The target, an IclR-ED domain-containing protein from Gammaproteobacteria: MRLSNIEELIEYDGQISVGYMNPVGCVAVANDEHNTLAMLKRRPDESFMDLLKRLDQAIERAVEHEEYIDEINT

The starting binder, a nanobody (VHH): EVQLVESGGGLVQPGGSLTLSCAASGSGLIISIAAWYRQAPGKKRELVAGITRGGGADYADSVKGRFTISRDNAKNSVYLQMNSLRAEDTAVYYCAVALMNGPFEYHWGQGTLVTVSS

The predicted pose of the binder on its target:
């Protein structure tokens, strides 16, 4: 399995944050130096690897299509 | 750099009310999640209430129906209305915010003391 968009993000000083953020639950967030690119909540029954795949796809949508997925601040 | 300043703490009688405020300052600051935590002497710091930018709020069971969290996004401010205060609510109250611009992690204020005593 390859997480190419996460790999590229980190190569150019970006970050991902995965973990529990009280009170919203388990989250996966990606940012570059200036912007948040994706903010996901782990779904019921979603594996850790599937969460990372979904984050990778969300980064691509932000970088390639300027679509910013935000499941945390709705 | 974000700075958080809590205010509104003090001494109050049981059954009384207080409003805590948290003002966040910093360049280009956008708050995602905001929360109030509290810590009583000899106890772990515990979540009291949290609120997302969209307004969804969640509360610890011990404060439901008595406390209300709110926020003013234009002022980057977070509030905790505390009603029907009890001795058990005595603690240092901390504001915590996670930003939408930068690493997604809580930043913490220095705390404001609330004492509920006769």
């Amino acid at each position: 399995m390859r997480l190419s968009n996460i790999e590229e993000l980190i190569e150019y000083d970006g970050q991902i944050s995965v973990g529990y953020m009280n009170p919203v639950g388990c989250v996966a967030v990606a940012n570059d130096e200036h912007n948040t690119l994706a903010m996901l909540k782990r779904r019921p029954d979603e594996s850790f690897m599937d969460l990372l795949k979904r984050l990778d796809q969300a980064i691509e949508r932000a970088v390639e299509h300027e679509e910013y997925i935000d499941e945390i601040n709705t | 750099e974000v700075q958080l300043v809590e205010s509104g703490g003090g001494l109050v009688q049981p059954g009384g009310s207080l409003t805590l405020s948290c003002a966040a300052s910093g360049s280009g600051l956008i708050i995602s999640i905001a929360a109030w935590y509290r810590q009583a002497p000899g106890k772990k710091r515990e979540l009291v209430a949290g609120i997302t930018r969209g307004g969804g709020a969640d509360y610890a069971d011990s404060v439901k129906g008595r406390f209300t969290i709110s926020r003013d996004n234009a002022k980057n401010s977070v509030y905790l209305q505390m009603n029907s205060l009890r001795a058990e609510d005595t603690a240092v109250y901390y504001c915590a915010v996670a930003l939408m611009n930068g690493p997604f992690e809580y930043h913490w204020g220095q705390g404001t003391l609330v004492t509920v005593s006769s």

The site spans several target strands and their adjoining loops. Met21, Val24, Val27, Val29 and Met39 on the strands offer a hydrophobic surface, extended by Pro23 and Ile72 in the loops. Its polar residues include Gln15, Ser17, Asn22, Asn31, Thr36 and Asn73. Numbering is sequential along each chain and follows no antibody scheme.

The starting nanobody meets the hydrophobic surface with Ile33 of CDR1 and Phe104 and Tyr106 of CDR3, and Tyr106 also hydrogen-bonds to the backbone of target Asn22. The binder's Leu47 rests against target Asn22 and Pro23, while its Ser32, Arg53 and Met100 gather around target Asn73. Every structure and binding effect described here is a computed prediction, not a measurement. Each design is built on the current lead, which at first is the starting nanobody, and compared with it.

The first design puts arginine in place of Ile33, which lies against target Val24 and Ile72. Predicted binding is much weaker. The variant cannot be placed reliably on the target, so its contacts are unknown, but a long, charged side chain is probably a poor match for these aliphatic neighbours.

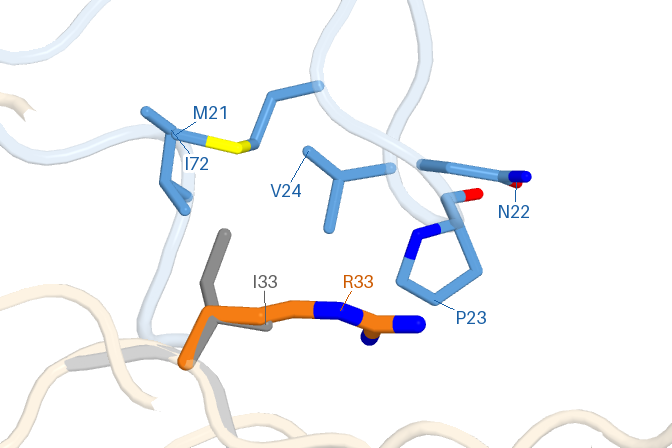
Arginine (orange) in place of binder Ile33 (gray), laid onto the earlier design's pose, with target Met21, Pro23, Val24 and Ile72 in blue. Here and below, any dashes link polar atoms that lie close in one sampled model; a bond that most other predictions lack is treated as absent in the text.

Serine in place of Ile33 offers the same target residues, Val24 and Ile72, a small polar side chain. This weakens predicted binding, and the pose is again uncertain. Serine likely supplies too little nonpolar surface to replace the packing of isoleucine.

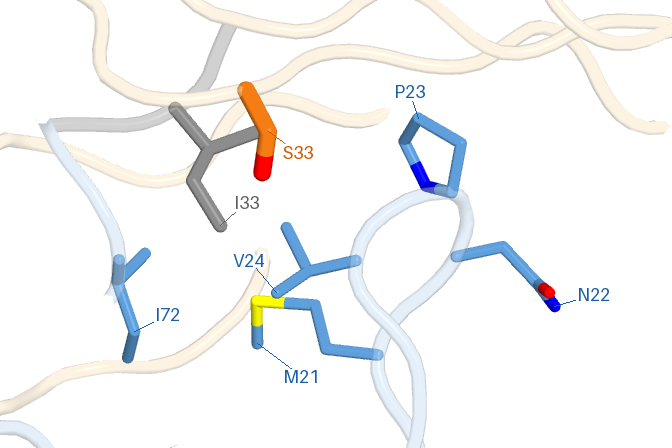
Serine in place of binder Ile33, near target Met21, Pro23, Val24 and Ile72.

The next design has serine in place of Arg53 in CDR2 and aspartate in place of Ala98 in CDR3. Arg53 leans on target Asn73, and Ala98 only grazes target Met21. Together the changes make predicted binding far weaker, with no dependable pose. The cost could come from losing the Asn73 contact, from bringing a carboxylate near a hydrophobic surface, or from both.

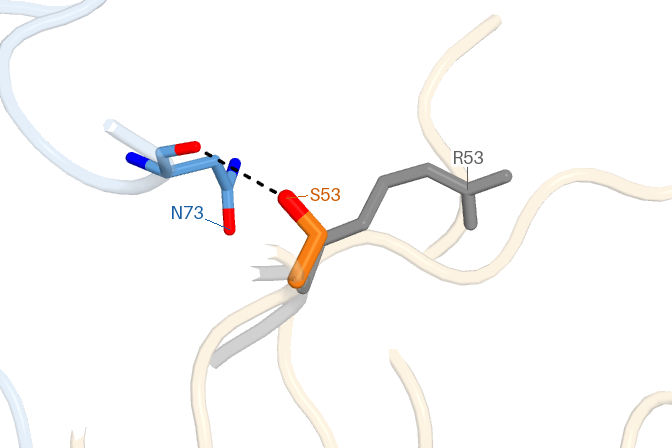
Serine in place of binder Arg53, beside target Asn73.

Tyrosine in place of Ile33 comes with methionine in place of Gly50 in CDR2. The isoleucine touches target Val24 and Ile72, while the glycine just reaches target Pro23. Predicted binding is far weaker than the current lead's. The arrangement of the complex is unresolved. Both changes add bulk, so crowding is plausible, though neither can be singled out.

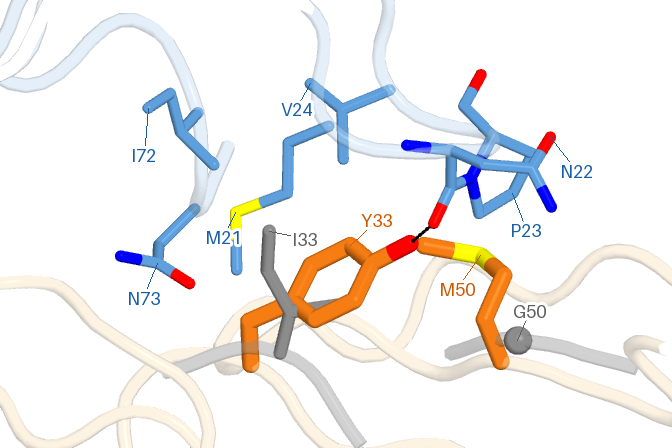
Tyrosine and methionine in place of binder Ile33 and Gly50, with target Met21, Pro23, Val24 and Ile72.

Alanine in place of Ser32 changes the CDR1 residue that hydrogen-bonds to target Asn73. The result is weaker predicted binding, without a trustworthy pose. Alanine is essentially serine minus its hydroxyl, which suggests that the hydroxyl and its bond to the target are useful.

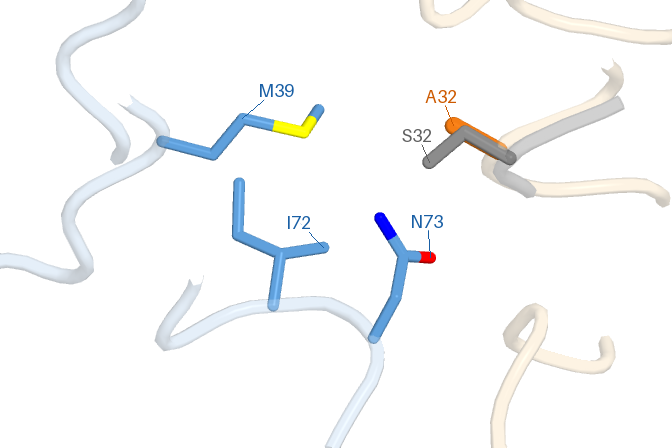
Alanine in place of binder Ser32, near target Met39, Ile72 and Asn73.

In CDR3, one design combines isoleucine in place of Met100 with glycine in place of Glu105. Met100 rests on target Asn73 and hydrogen-bonds through its own backbone to target Thr36, and Glu105 brushes target Met21. Binding is predicted to be weaker, and the new contacts cannot be assigned. Isoleucine branches close to the backbone and glycine adds flexibility, so either might disturb the loop's shape.

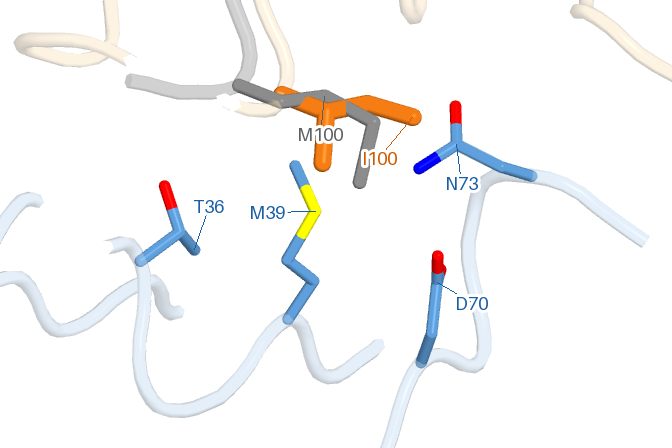
Isoleucine in place of binder Met100, with target Thr36, Met39, Asp70 and Asn73.

Another design puts alanine in place of both Pro103 and Phe104. The proline lies against target Gln15, and the phenylalanine sits among target Met21, Val27, Val29, Met39 and Ile72. Predicted binding becomes much weaker, and no clear pose emerges. Removing the ring probably leaves that hydrophobic cluster uncovered, although losing the proline's rigidity may contribute too.

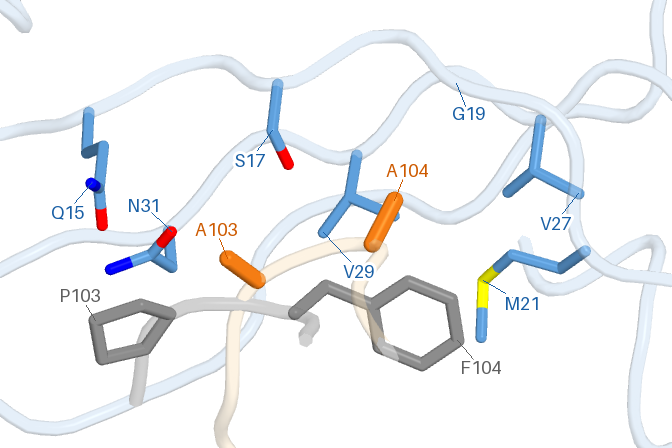
Alanine in place of binder Pro103 and Phe104, facing target Gln15, Met21, Val27 and Val29.

Aspartate in place of Gly102 is paired with leucine in place of Pro103. Gly102 makes only glancing contact with target Asn31 and Thr36, while Pro103 meets target Gln15. The pair gives far weaker predicted binding and no reliable placement. Glycine followed by proline often shapes a tight turn, so replacing both may reorganize CDR3 immediately before the binder's Phe104.

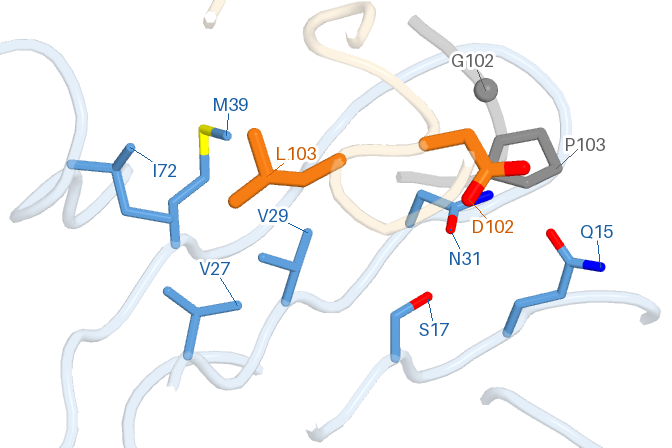
Aspartate and leucine in place of binder Gly102 and Pro103, laid onto the earlier design's pose, with target Gln15, Ser17, Val29 and Asn31.

Valine in place of Ile33 and leucine in place of Phe104 keep both positions hydrophobic. Ile33 touches target Val24 and Ile72, and Phe104 covers the target cluster around Val27 and Val29. Predicted binding is much weaker, with the pose left in doubt. Both replacements are smaller and may fill the interface less completely, but their separate effects are unknown.

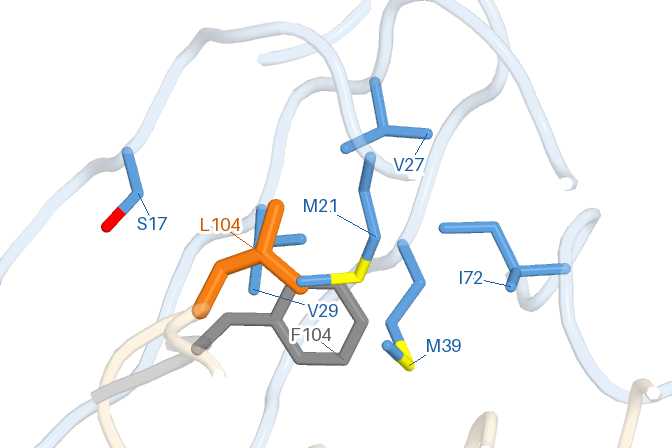
Leucine in place of binder Phe104, among target Met21, Val27, Val29, Met39 and Ile72.

Serine in place of Gly102 is a single change at the residue that skims target Asn31 and Thr36. It leaves predicted binding far weaker. There is no dependable pose, and the glycine's faint contacts do not explain so large an effect. The loop may need a backbone conformation that glycine adopts easily, or it may have no room for a side chain.

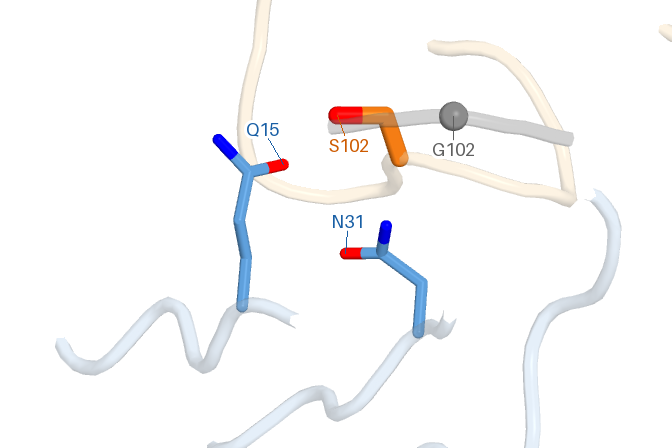
Serine in place of binder Gly102, laid onto the earlier design's pose, near target Gln15 and Asn31.

Tyrosine in place of Phe104 adds a hydroxyl to the ring that contacts target Met21, Val27, Val29, Met39 and Ile72. Predicted binding is stronger, and this design becomes the current lead, carrying Tyr104 forward. The ring keeps all those partners, and the residue's backbone gains a hydrogen bond to target Ser17.

Elsewhere, the binder's framework Tyr37 now hydrogen-bonds to target Asn22, and its Ile33 trades target Ile72 for Met21 and Pro23. Binder Leu47 and Asp58 lose their packing against target Pro23. The gain may reflect preserved aromatic packing together with a slight reseating of the nanobody, since the contacts show no direct role for the added hydroxyl.

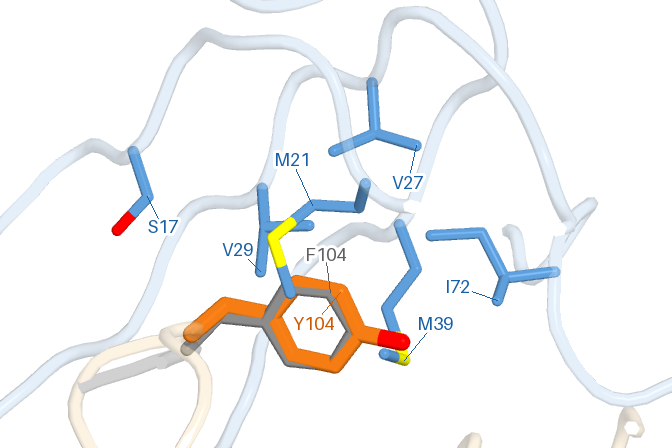
Tyrosine in place of binder Phe104, with target Ser17, Met21, Val27, Val29, Met39 and Ile72.

On this background, lysine in place of Gly102 puts a long, positive side chain where the binder lightly touches target Asn31 and Thr36. Predicted binding is much weaker, and the variant has no settled placement. Serine and lysine differ greatly in size and charge, so their shared outcome points to the loss of glycine itself.

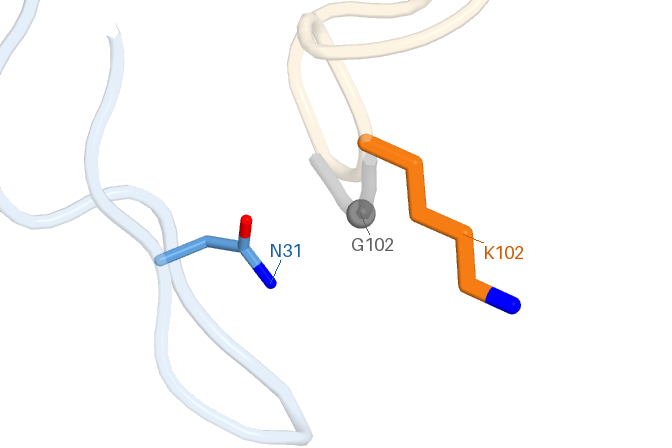
Lysine in place of binder Gly102, beside target Asn31.

Threonine in place of Ser32 keeps a hydroxyl at the position that hydrogen-bonds to target Asn73 and adds a methyl group. Binding is predicted to be far weaker. Without a reliable pose, it is unclear whether the bond survives. The methyl may crowd its neighbours or turn the hydroxyl away. Taken with the alanine result, this suggests that both the hydroxyl and the small size of serine matter.

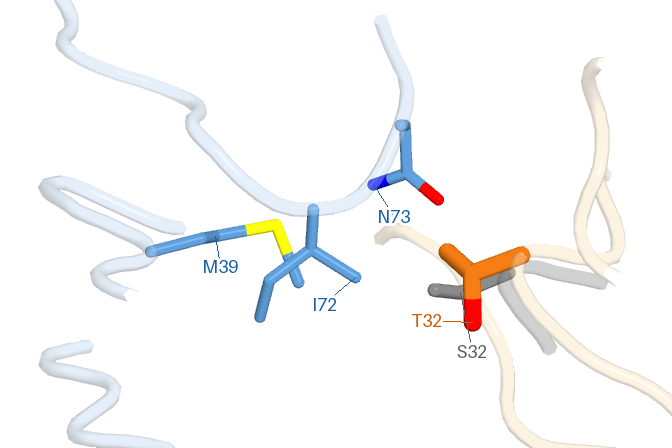
Threonine in place of binder Ser32, near target Met39, Ile72 and Asn73.

Histidine in place of Tyr104 changes the ring that covers the target's hydrophobic cluster, at the residue whose backbone bonds to target Ser17. Much weaker predicted binding follows, and the contacts are undetermined. Histidine is aromatic but smaller and more polar, and it probably makes a poorer partner for methionine, valine and isoleucine side chains.

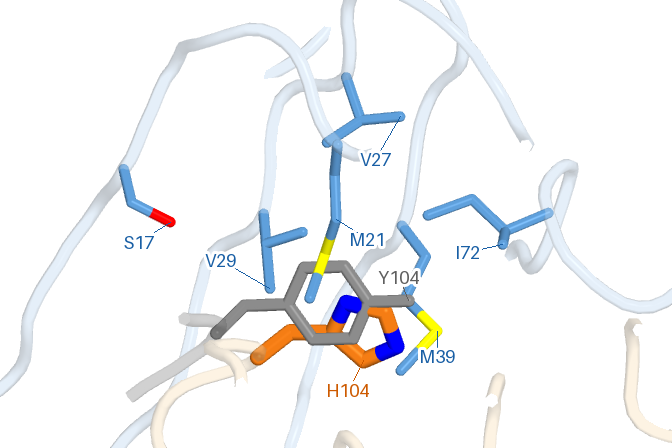
Histidine in place of binder Tyr104, with target Ser17, Met21, Val27, Val29, Met39 and Ile72.

The next design has leucine in place of both Met100 and Tyr104. Met100 engages target Thr36 and Asn73, while Tyr104 engages target Ser17 and the hydrophobic cluster. Predicted binding is far weaker, with no credible pose. Both designs with leucine at position 104 fare badly, which is consistent with a need for a broad, flat ring, though each also carries a second change.

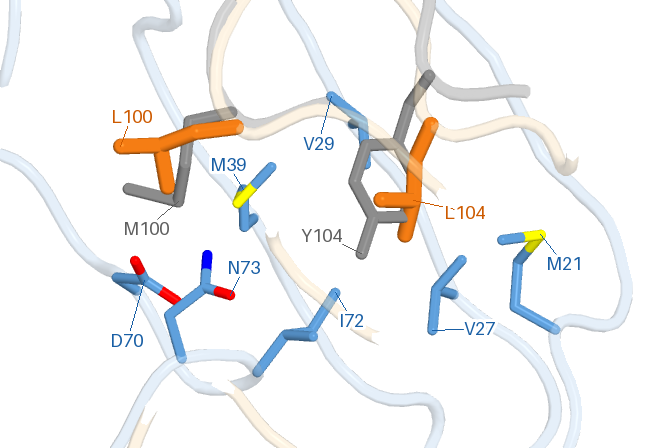
Leucine in place of binder Met100 and Tyr104, with target Met21, Val27, Val29, Met39, Ile72 and Asn73.

Valine in place of Glu105 removes a negative charge from a residue at the fringe of target Met21. Predicted binding is essentially unchanged, and the current lead keeps its glutamate. Valine makes the same marginal contact, so this side chain probably contributes little to the interface.

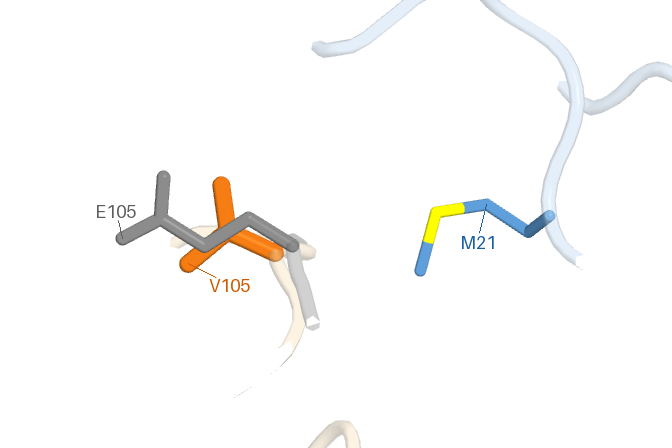
Valine in place of binder Glu105, beside target Met21.

Leucine in place of Ile33 is combined with glycine in place of Asn101 in CDR3. In the current lead, Ile33 lies against target Met21, Pro23 and Val24, and Asn101 hydrogen-bonds to the backbone and side chain of target Thr36. Predicted binding is much stronger, and the design becomes the current lead with both changes.

Leu33 keeps target Met21 and Val24 and exchanges Pro23 for Ile72. Gly101 bonds to target Thr36 through its own backbone. Next to it, binder Met100 gives up its backbone bond to target Thr36 and its contact with Asn73, settling against target Thr36 and Met39. Leucine branches farther from the backbone than isoleucine and may fit this surface better, while glycine may let CDR3 bend so that Met100 finds more hydrophobic surroundings. Neither change is tested alone, so the credit cannot be divided.

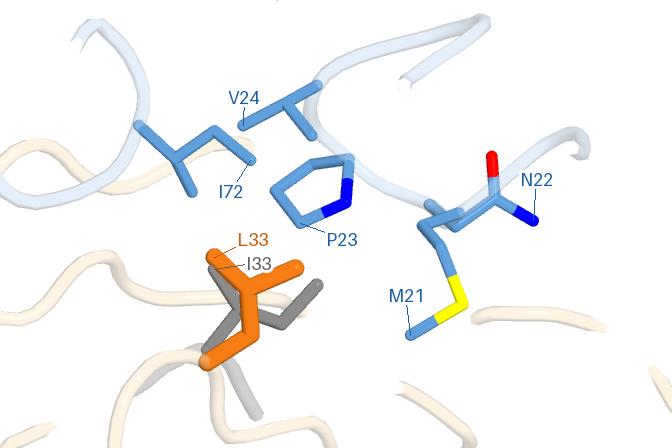
Leucine in place of binder Ile33, near target Met21, Pro23, Val24 and Ile72.

The best design overall carries Leu33, Gly101 and Tyr104. Its modelled interface is confident, and its predicted binding is much stronger than that of the starting nanobody.

Its sequence: EVQLVESGGGLVQPGGSLTLSCAASGSGLIISLAAWYRQAPGKKRELVAGITRGGGADYADSVKGRFTISRDNAKNSVYLQMNSLRAEDTAVYYCAVALMGGPYEYHWGQGTLVTVSS

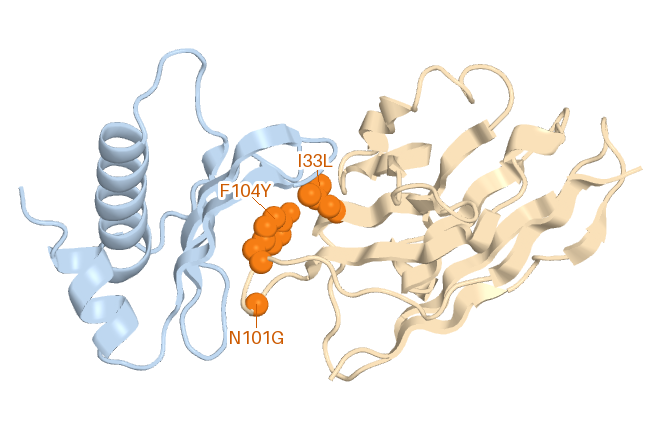
The whole final complex, with the target in pale blue, the binder in pale orange and the side chains that differ from the start as orange spheres.

The predictions favor a binder that covers the target's hydrophobic strands with closely fitting side chains. At binder position 104 they favor a six-membered aromatic ring against target Met21, Val27, Val29, Met39 and Ile72, with tyrosine ahead of phenylalanine. At position 33 they favor a medium-sized aliphatic residue facing target Val24 and its neighbours, and the best result comes from leucine paired with glycine at 101.

Around that core, they favor serine at binder position 32 for its bond to target Asn73, and glycine at 102, probably for the shape of CDR3. The best design also keeps Met100 against target Thr36 and Met39, Pro103 against target Gln15 and Arg53 against target Asn73, although these positions are only changed in combinations. Binder Tyr37, Leu47 and Tyr106 hold the target's Met21 and Asn22 region and remain untested, while position 105 accepts either glutamate or valine.

The predictions argue against arginine or serine at binder position 33, alanine or threonine at 32, a side chain at 102 and histidine at 104. Paired changes also cast doubt on aliphatic residues at 104, extra bulk at 33 and 50, and an acidic residue at 98. Even conservative changes can weaken predicted binding sharply at this site, so the shape of a side chain appears to matter along with its chemical class.